Designing a nanobody against a Mahella Asp23/Gls24 protein

The target is an Asp23/Gls24 family envelope stress response protein from Mahella, possibly a single domain of it.

Target sequence: MDIVNELGKIRIADEVIARIAGISASQCNGIVGMASKRATDGIVELLGMENVTKGIRVNNKEDQLTIDLYVVIKFGMSIEQTAQAVMDKVRHDMKELTGLEPTTVNVIVEGIEF

Its site combines a strand and loop at V109 to F114, a stretch from V72 to E80 that ends in a helix, and a loop at G42 to V44. The binder is a 125-residue nanobody, numbered sequentially along its chain.

Starting sequence: QVQLQESGGGLVQAGGSLRLSCAASGHTSSIKLIGWFRQAPGKEREFVGAIIWNEDDTSYADSVKDRFTISRDNAKNTVYLEMNNLKPEDTAVYYCAANFGRGPVSLFGGGYDYWGQGTQVTVSS

Predicted structure:
Amino acid sequence: MDIVNELGKIRIADEVIARIAGISASQCNGIVGMASKRATDGIVELLGMENVTKGIRVNNKEDQLTIDLYVVIKFGMSIEQTAQAVMDKVRHDMKELTGLEPTTVNVIVEGIEF
Amino acid sequence: QVQLQESGGGLVQAGGSLRLSCAASGHTSSIKLIGWFRQAPGKEREFVGAIIWNEDDTSYADSVKDRFTISRDNAKNTVYLEMNNLKPEDTAVYYCAANFGRGPVSLFGGGYDYWGQGTQVTVSS
Repeated sequence: MDIVNELGKIRIADEVIARIAGISASQCNGIVGMASKRATDGIVELLGMENVTKGIRVNNKEDQLTIDLYVVIKFGMSIEQTAQAVMDKVRHDMKELTGLEPTTVNVIVEGIEF
Repeated sequence: QVQLQESGGGLVQAGGSLRLSCAASGHTSSIKLIGWFRQAPGKEREFVGAIIWNEDDTSYADSVKDRFTISRDNAKNTVYLEMNNLKPEDTAVYYCAANFGRGPVSLFGGGYDYWGQGTQVTVSS
């Protein structure tokens, strides 16, 4: 993702965007952690923090920045409220740290942990 | 081995109520969680709610929160899904499923060890 100003160009790699999004999501109350995109065997796997970006899809087309986050939430938490908090945190931290404003932030809740 | 049997499905008018049962038999001491799922024609199976087998802790999909209640009868090894204020969009085959494993359980039905055969719920206007 390129940011162009009077001085030149700042290029932000998709991996950096994914890492910021994953760390931001993991800090939200009710998030146990990031998960792999839906596995073929149906088993939900929690990712360690060094692998957090494997639970994030970044798509950057035509000045549209889409971030998909695959998460596991705590048992008993409101799924919708927890997901909304993640969307808000990711948007906030992305803008603060990079100046980018994602067009779309999707939260895919893969599972619950009890 | 565990067997799960749903019952209590049927036809009900919008605004009505139904209670589904999920009776568990066999090695029920290994069950950690019972989940309820539903699948409407042409749609993916979706999570409805779950209860921890030996506790009263429950979790629900937001679309059914405050309308559906999951409870358990320890003496009968049975989990109930009480459905109130039913809407036509609640029409589906309802399944219960048992999870024996550790770690997260899928909201899409993957990784559950045993499934019931399903019971049809039809909500008419």

All structures and binding outcomes here come from computation, and none has been measured. Each variant is built on, and compared with, the best design so far, called the working design.

Variant 1. S106F replaces a CDR3 serine that grazes target G42, V44, E110 and G111. Predicted binding is far weaker. No reliable pose emerges, perhaps because a phenyl ring cannot fit between the target's loop and strand. The starting sequence remains the working design.

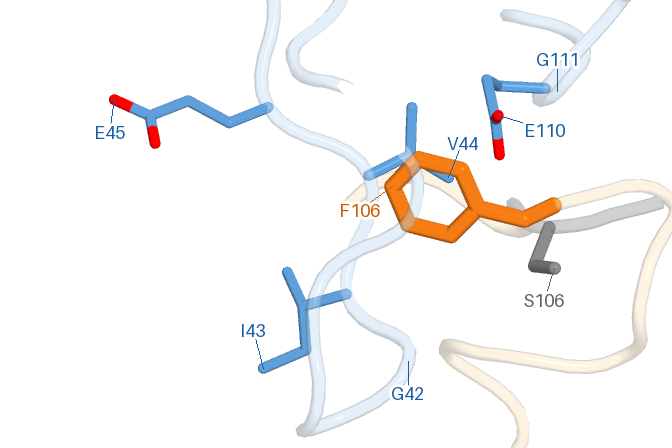
S106F laid onto the earlier pose near G42, V44, E110 and G111, with the old side chain gray, the new one orange and target residues blue. Here and below, any dashes link polar atoms that lie close in one sampled model; the text counts only contacts that most of the models share.

Variant 2. G101R puts arginine in place of a CDR3 glycine that only brushes target F114. The mutation is predicted to be beneficial and joins the working design. Arginine makes equally little contact with F114, so the contacts do not explain the gain.

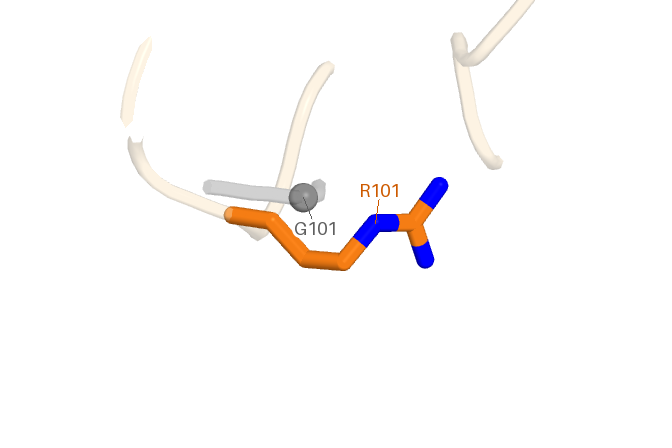
G101R, with no target residue close enough to be drawn.

Variant 3. S106H returns to the serine lying lightly against target G42, V44, E110 and G111. It is predicted to be very damaging and is dropped. Histidine packs against V44 and hydrogen-bonds to E110, but binder F108 loses its packing with target R38. As with phenylalanine, a ring here may displace the loop, costing more than its new contacts repay.

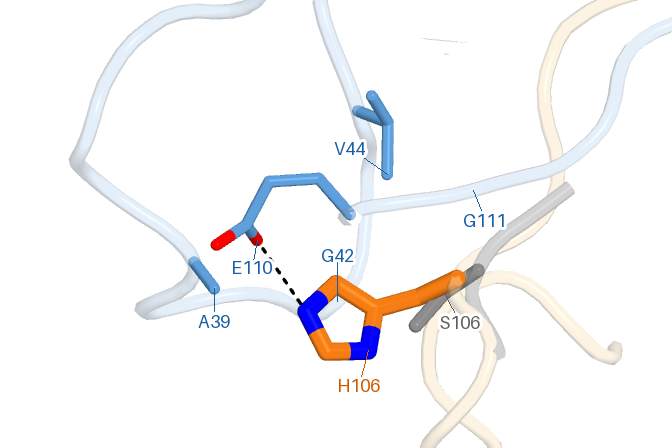
S106H beside target A39, G42, V44, E110 and G111.

Variant 4. V105S changes a CDR3 valine that packs against target I112 and shares a backbone hydrogen bond with it. This is predicted to weaken binding sharply, so valine stays. The model finds no convincing pose. Serine could form the same backbone bond, which suggests that valine's nonpolar, strand-favoring side chain helps hold the pairing together.

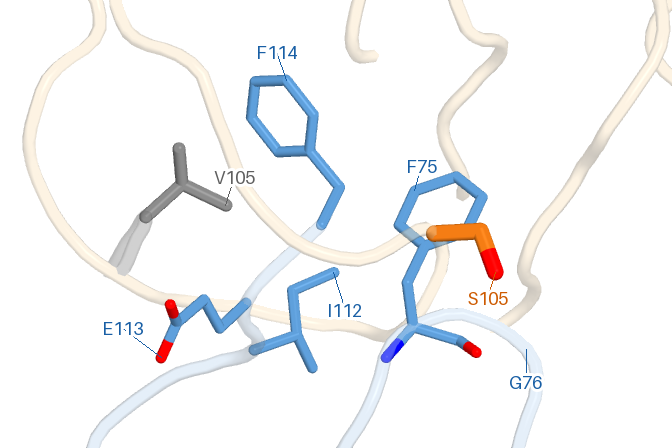
V105S laid onto the earlier pose near target F75, G76, I112 and F114.

Variant 5. N99A shortens a CDR3 asparagine that has marginal contact with target F114. Predicted binding is stronger, and the working design now carries G101R and N99A. Alanine makes no persistent target contact, so any benefit is probably indirect, perhaps through the shape of the loop.

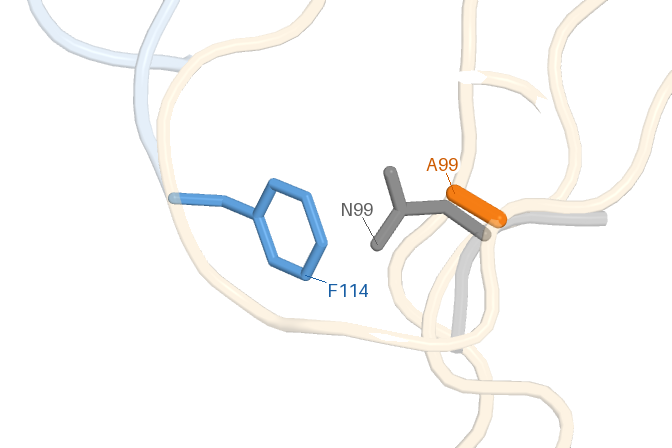
N99A beside target F114.

Variant 6. S59Y and S106P arrive together. In CDR2, S59 packs against target F75 and hydrogen-bonds to the backbone of G76, while S106 skims target G42, V44, E110 and G111. The pair is predicted to be strongly deleterious and is discarded. No dependable pose is found. Tyrosine might crowd the target loop and proline might distort CDR3, but their effects cannot be separated.

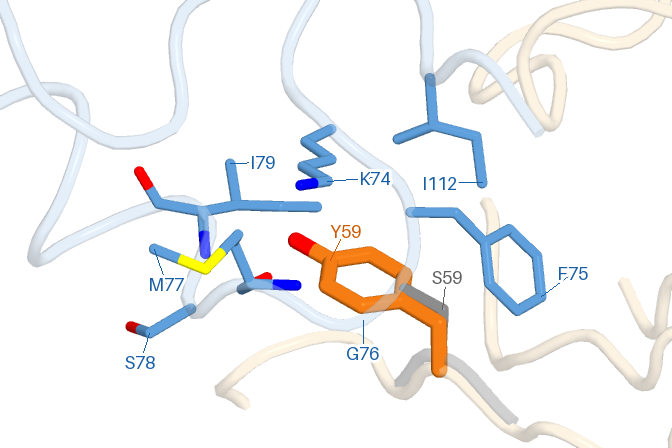
S59Y laid onto the earlier pose near target F75, G76, M77 and I112.

Variant 7. L33V trims a CDR1 leucine that rests on both target F75 and F114. Predicted binding falls steeply, and leucine is retained. Valine reaches only F114. Binder K32 also loses F114, and the hydrogen bonds from binder S59 and D62 to target G76 and S78 disappear. The shorter side chain seems unable to span both rings.

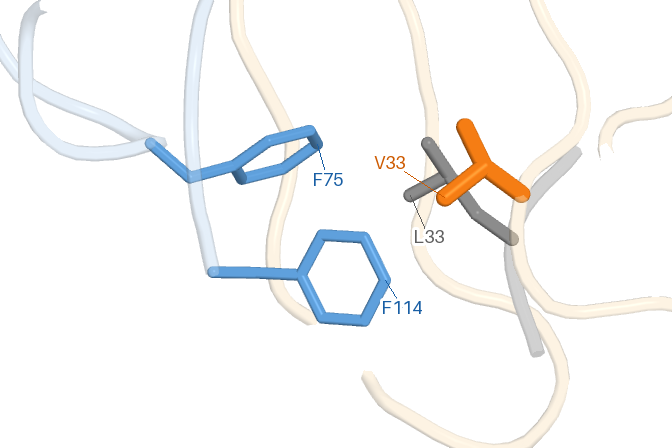
L33V with target F75 and F114.

Variant 8. T58M alters a CDR2 threonine at the fringe of target F75 and G76, while V105S again replaces the valine paired with target I112. Together they are predicted to diminish binding greatly, and neither is kept. There is no trustworthy pose. V105S did this alone, so little can be learned about methionine.

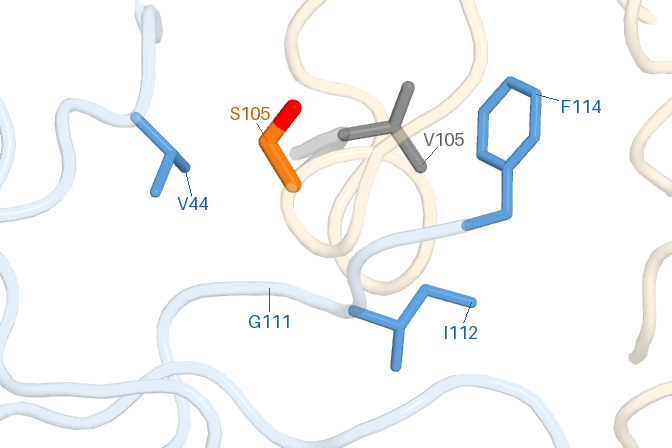
V105S laid onto the earlier pose near target V44, G111, I112 and F114.

Variant 9. S59R swaps the serine that contacts target F75 and the G76 backbone for arginine. The change is predicted to be highly damaging and is set aside. The complex has no clear pose. A short hydroxyl side chain suits a close approach to backbone, whereas long, charged arginine probably lacks room.

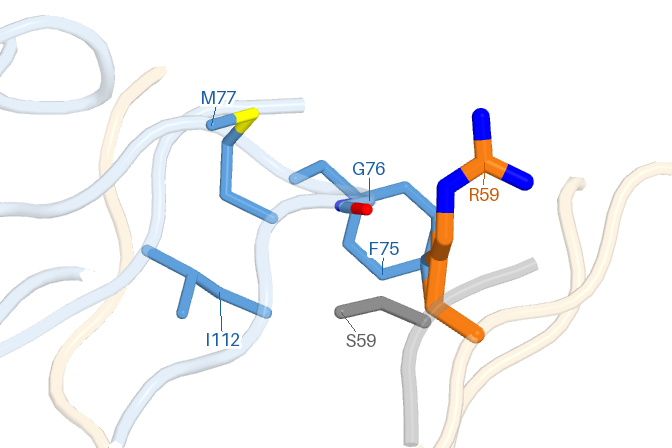
S59R near target F75, G76, M77 and I112.

Variant 10. A99P and F108S both change CDR3, where A99 has no lasting target contact and F108 now only grazes target V109 and E110. Predicted binding is weaker, so the working design stands. Proline and binder V105 gain packing on target F114, and S108 hydrogen-bonds to target K37. However, binder I52 loses F114 and binder D62 loses its bond to target S78. The interface appears to shift, and either mutation could be responsible.

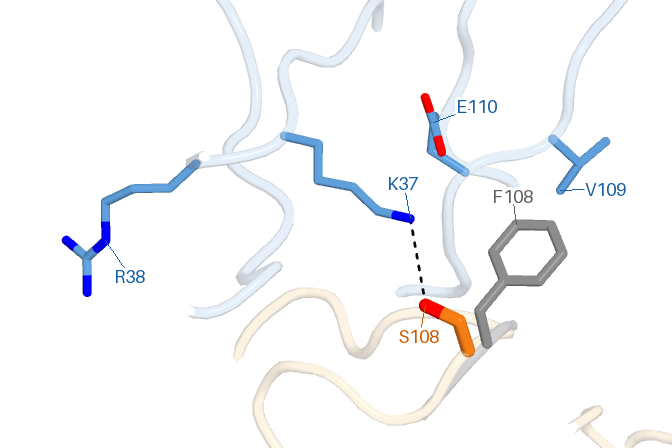
F108S near target K37, R38, V109 and E110.

Variant 11. T58D and S106G replace two lightly engaged residues, one beside target F75 and G76, the other beside target G42, V44, E110 and G111. The combination is predicted to be deleterious and is not adopted. Contacts hardly change, except that glycine no longer reaches G42. Added charge or a looser CDR3 might be the cause, but the contacts cannot settle it.

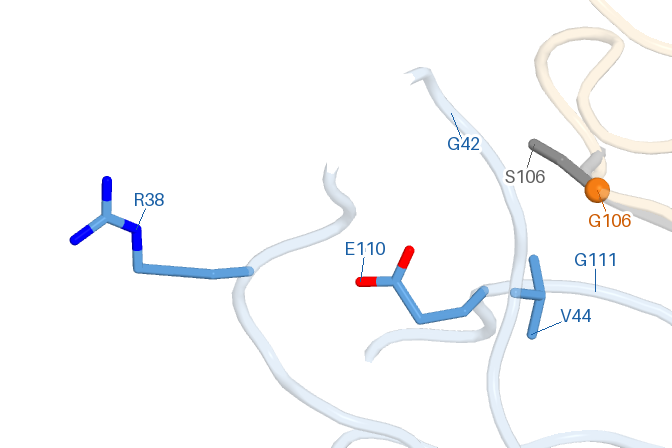
S106G near target G42, V44, E110 and G111.

Variant 12. I52W enlarges a CDR2 isoleucine that now packs against target F75 and F114. Predicted binding is much weaker, and isoleucine remains. No credible pose results. Although an aromatic residue might seem a natural partner for two phenylalanines, tryptophan is probably too bulky for this space.

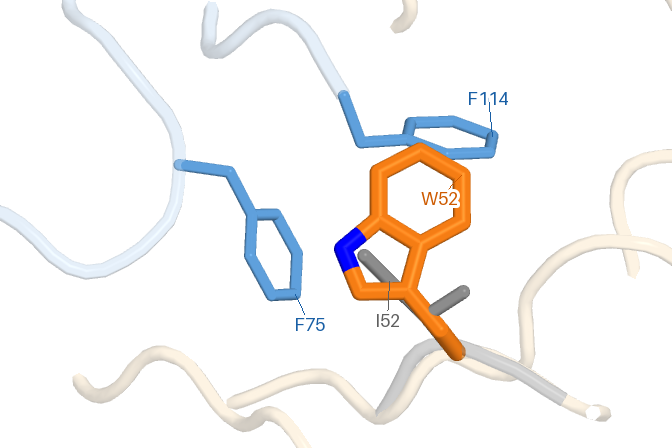
I52W laid onto the earlier pose near target F75 and F114.

Variant 13. L107E puts a charge on CDR3 where leucine packs against target I79, V109 and G111 and forms a backbone hydrogen bond with target E110. It is predicted to weaken binding severely and is rejected. The pose becomes uncertain. Glutamate would likely bury a carboxylate against a nonpolar patch, with the acidic E110 nearby.

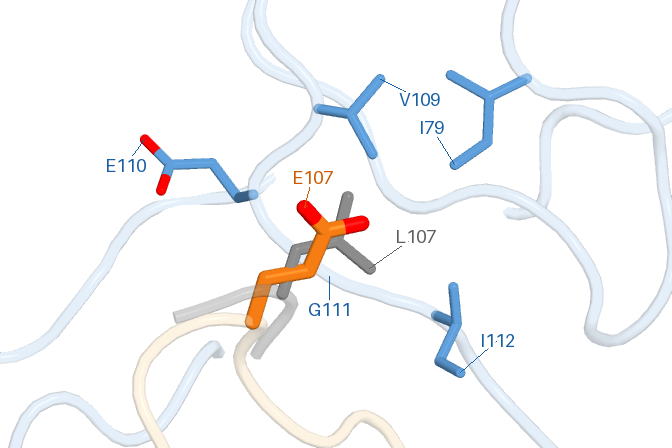
L107E near target I79, V109, E110, G111 and I112.

Variant 14. L33M exchanges the leucine spanning target F75 and F114 for methionine. This is predicted to diminish binding, though less than valine did, and is not carried forward. Methionine touches both rings, which may explain the smaller loss. Its flexible, unbranched chain may fit less snugly than leucine.

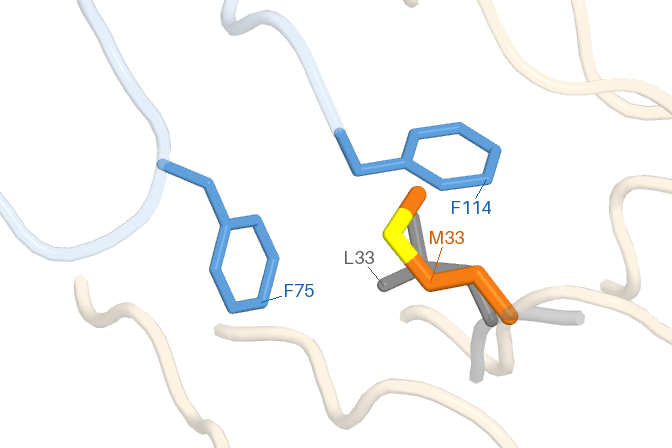
L33M with target F75 and F114.

Variant 15. L33Y changes the same leucine on target F75 and F114, and G103L replaces a CDR3 glycine that brushes target I112, E113 and F114. The pair is predicted to be very damaging, leaving the working design unchanged. Tyrosine keeps only F114, and L103 grazes target I43 and F114. Binder K32 loses F114, while binder L107 trades target I79 for I112. The loss of F75 recalls L33V, but either mutation may contribute.

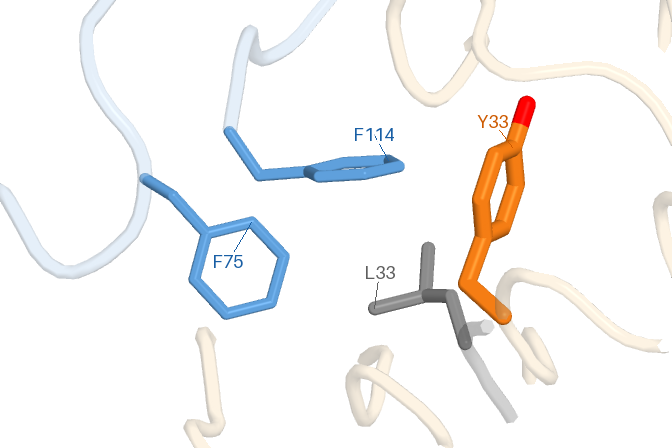
L33Y with target F75 and F114.

Variant 16. G103L is now made alone, at the glycine beside target I112, E113 and F114. Predicted binding is weaker, and glycine stays. Leucine merely brushes F114, and binder L107 again moves from target I79 to I112. Binder V105 stops packing on I112, and binder D62 loses its bond to target S78. Glycine may allow a backbone shape that leucine resists. The previous variant's larger loss suggests that L33Y added its own penalty.

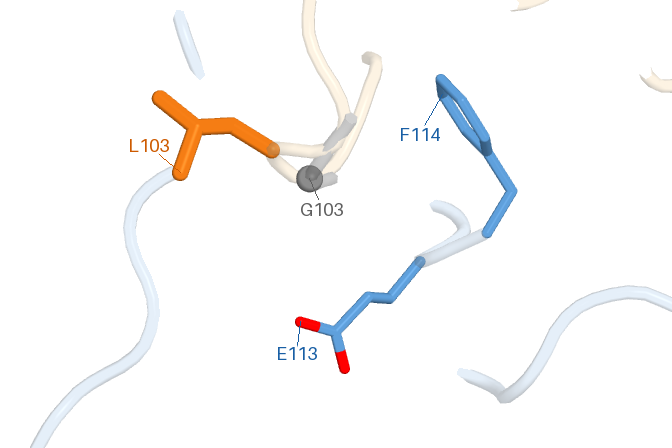
G103L near target E113 and F114.

Variant 17. G111A adds a methyl group to the binder's own G111, a CDR3 residue in faint contact with target I43. It is predicted to be strongly deleterious and is abandoned. Alanine still just grazes I43, while binder L107 shifts from target I79 to I112 and binder D62 picks up I79. These modest changes hardly explain so large a loss, although the loop may need glycine's backbone freedom.

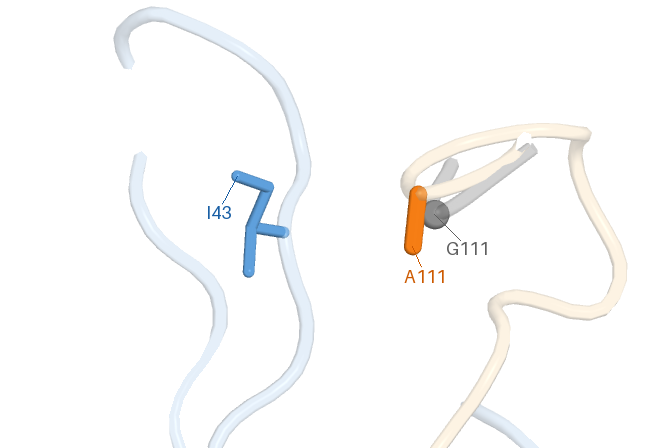
Binder G111A beside target I43.

Variant 18. D56G removes a CDR2 aspartate with no regular target contact, and P104V replaces a CDR3 proline that packs against target V44, L46 and E113. The pair is predicted to boost binding, and both enter the working design. G56 stays out of steady contact, while V104 packs against V44, V72 and E113. Binder G103 gains a backbone hydrogen bond with target F114, and binder V105 packs on that ring, although binder L107 loses target I79 and G111. Valine may help extend the strand pairing, but neither mutation is tested alone.

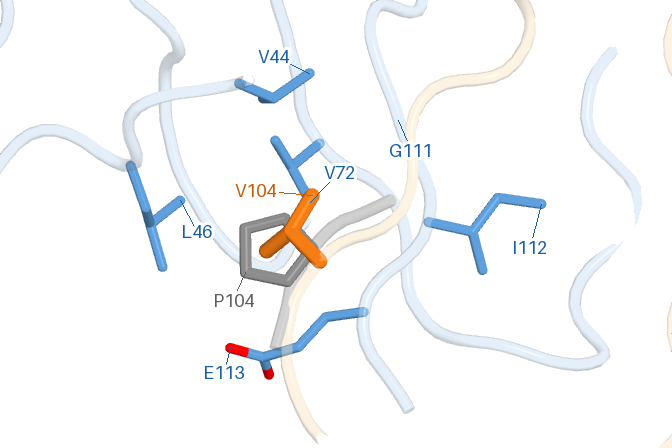
P104V among target V44, L46, V72, I112 and E113.

The best design overall carries D56G, N99A, G101R and P104V. Its modelled interface is confident, and its predicted binding is far stronger than that of the starting design.

Final sequence: QVQLQESGGGLVQAGGSLRLSCAASGHTSSIKLIGWFRQAPGKEREFVGAIIWNEGDTSYADSVKDRFTISRDNAKNTVYLEMNNLKPEDTAVYYCAAAFRRGVVSLFGGGYDYWGQGTQVTVSS

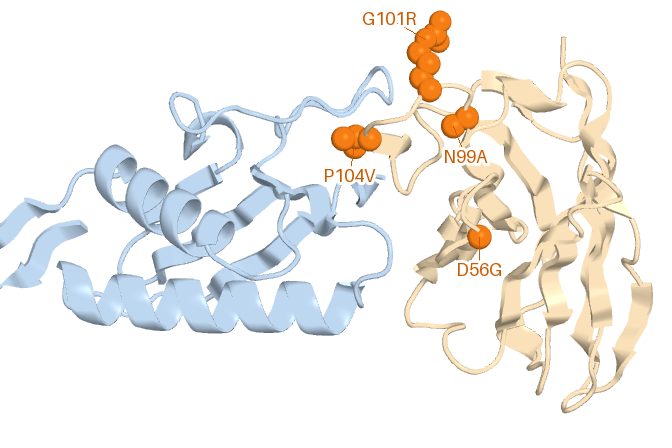
The final complex, with the target pale blue, the binder pale orange and side chains that differ from the start as orange spheres.

Against this target, the predictions favor a CDR3 that runs along the E110 to F114 segment, with backbone hydrogen bonds from binder G103, V105 and L107. They favor nonpolar side chains there, namely valine at 105, leucine at 107 and, in company with D56G, valine at 104. Target F75 and F114 are best met by medium-sized, branched side chains, binder L33 and I52. Binder S59 supplies a small polar contact to the target G76 backbone. Framework F47 on target I112 and framework D62 at target S78 to E80 also contribute contacts, though neither is varied.

The predictions also favor serine at binder 106, glycine at 103 and 111, and alanine at 99 and arginine at 101, the last two without an evident contact benefit. They argue against bulky side chains at binder 52, 59 and 106, against serine at 105 or glutamate at 107, and against replacements at 33 that lose hold of target F75.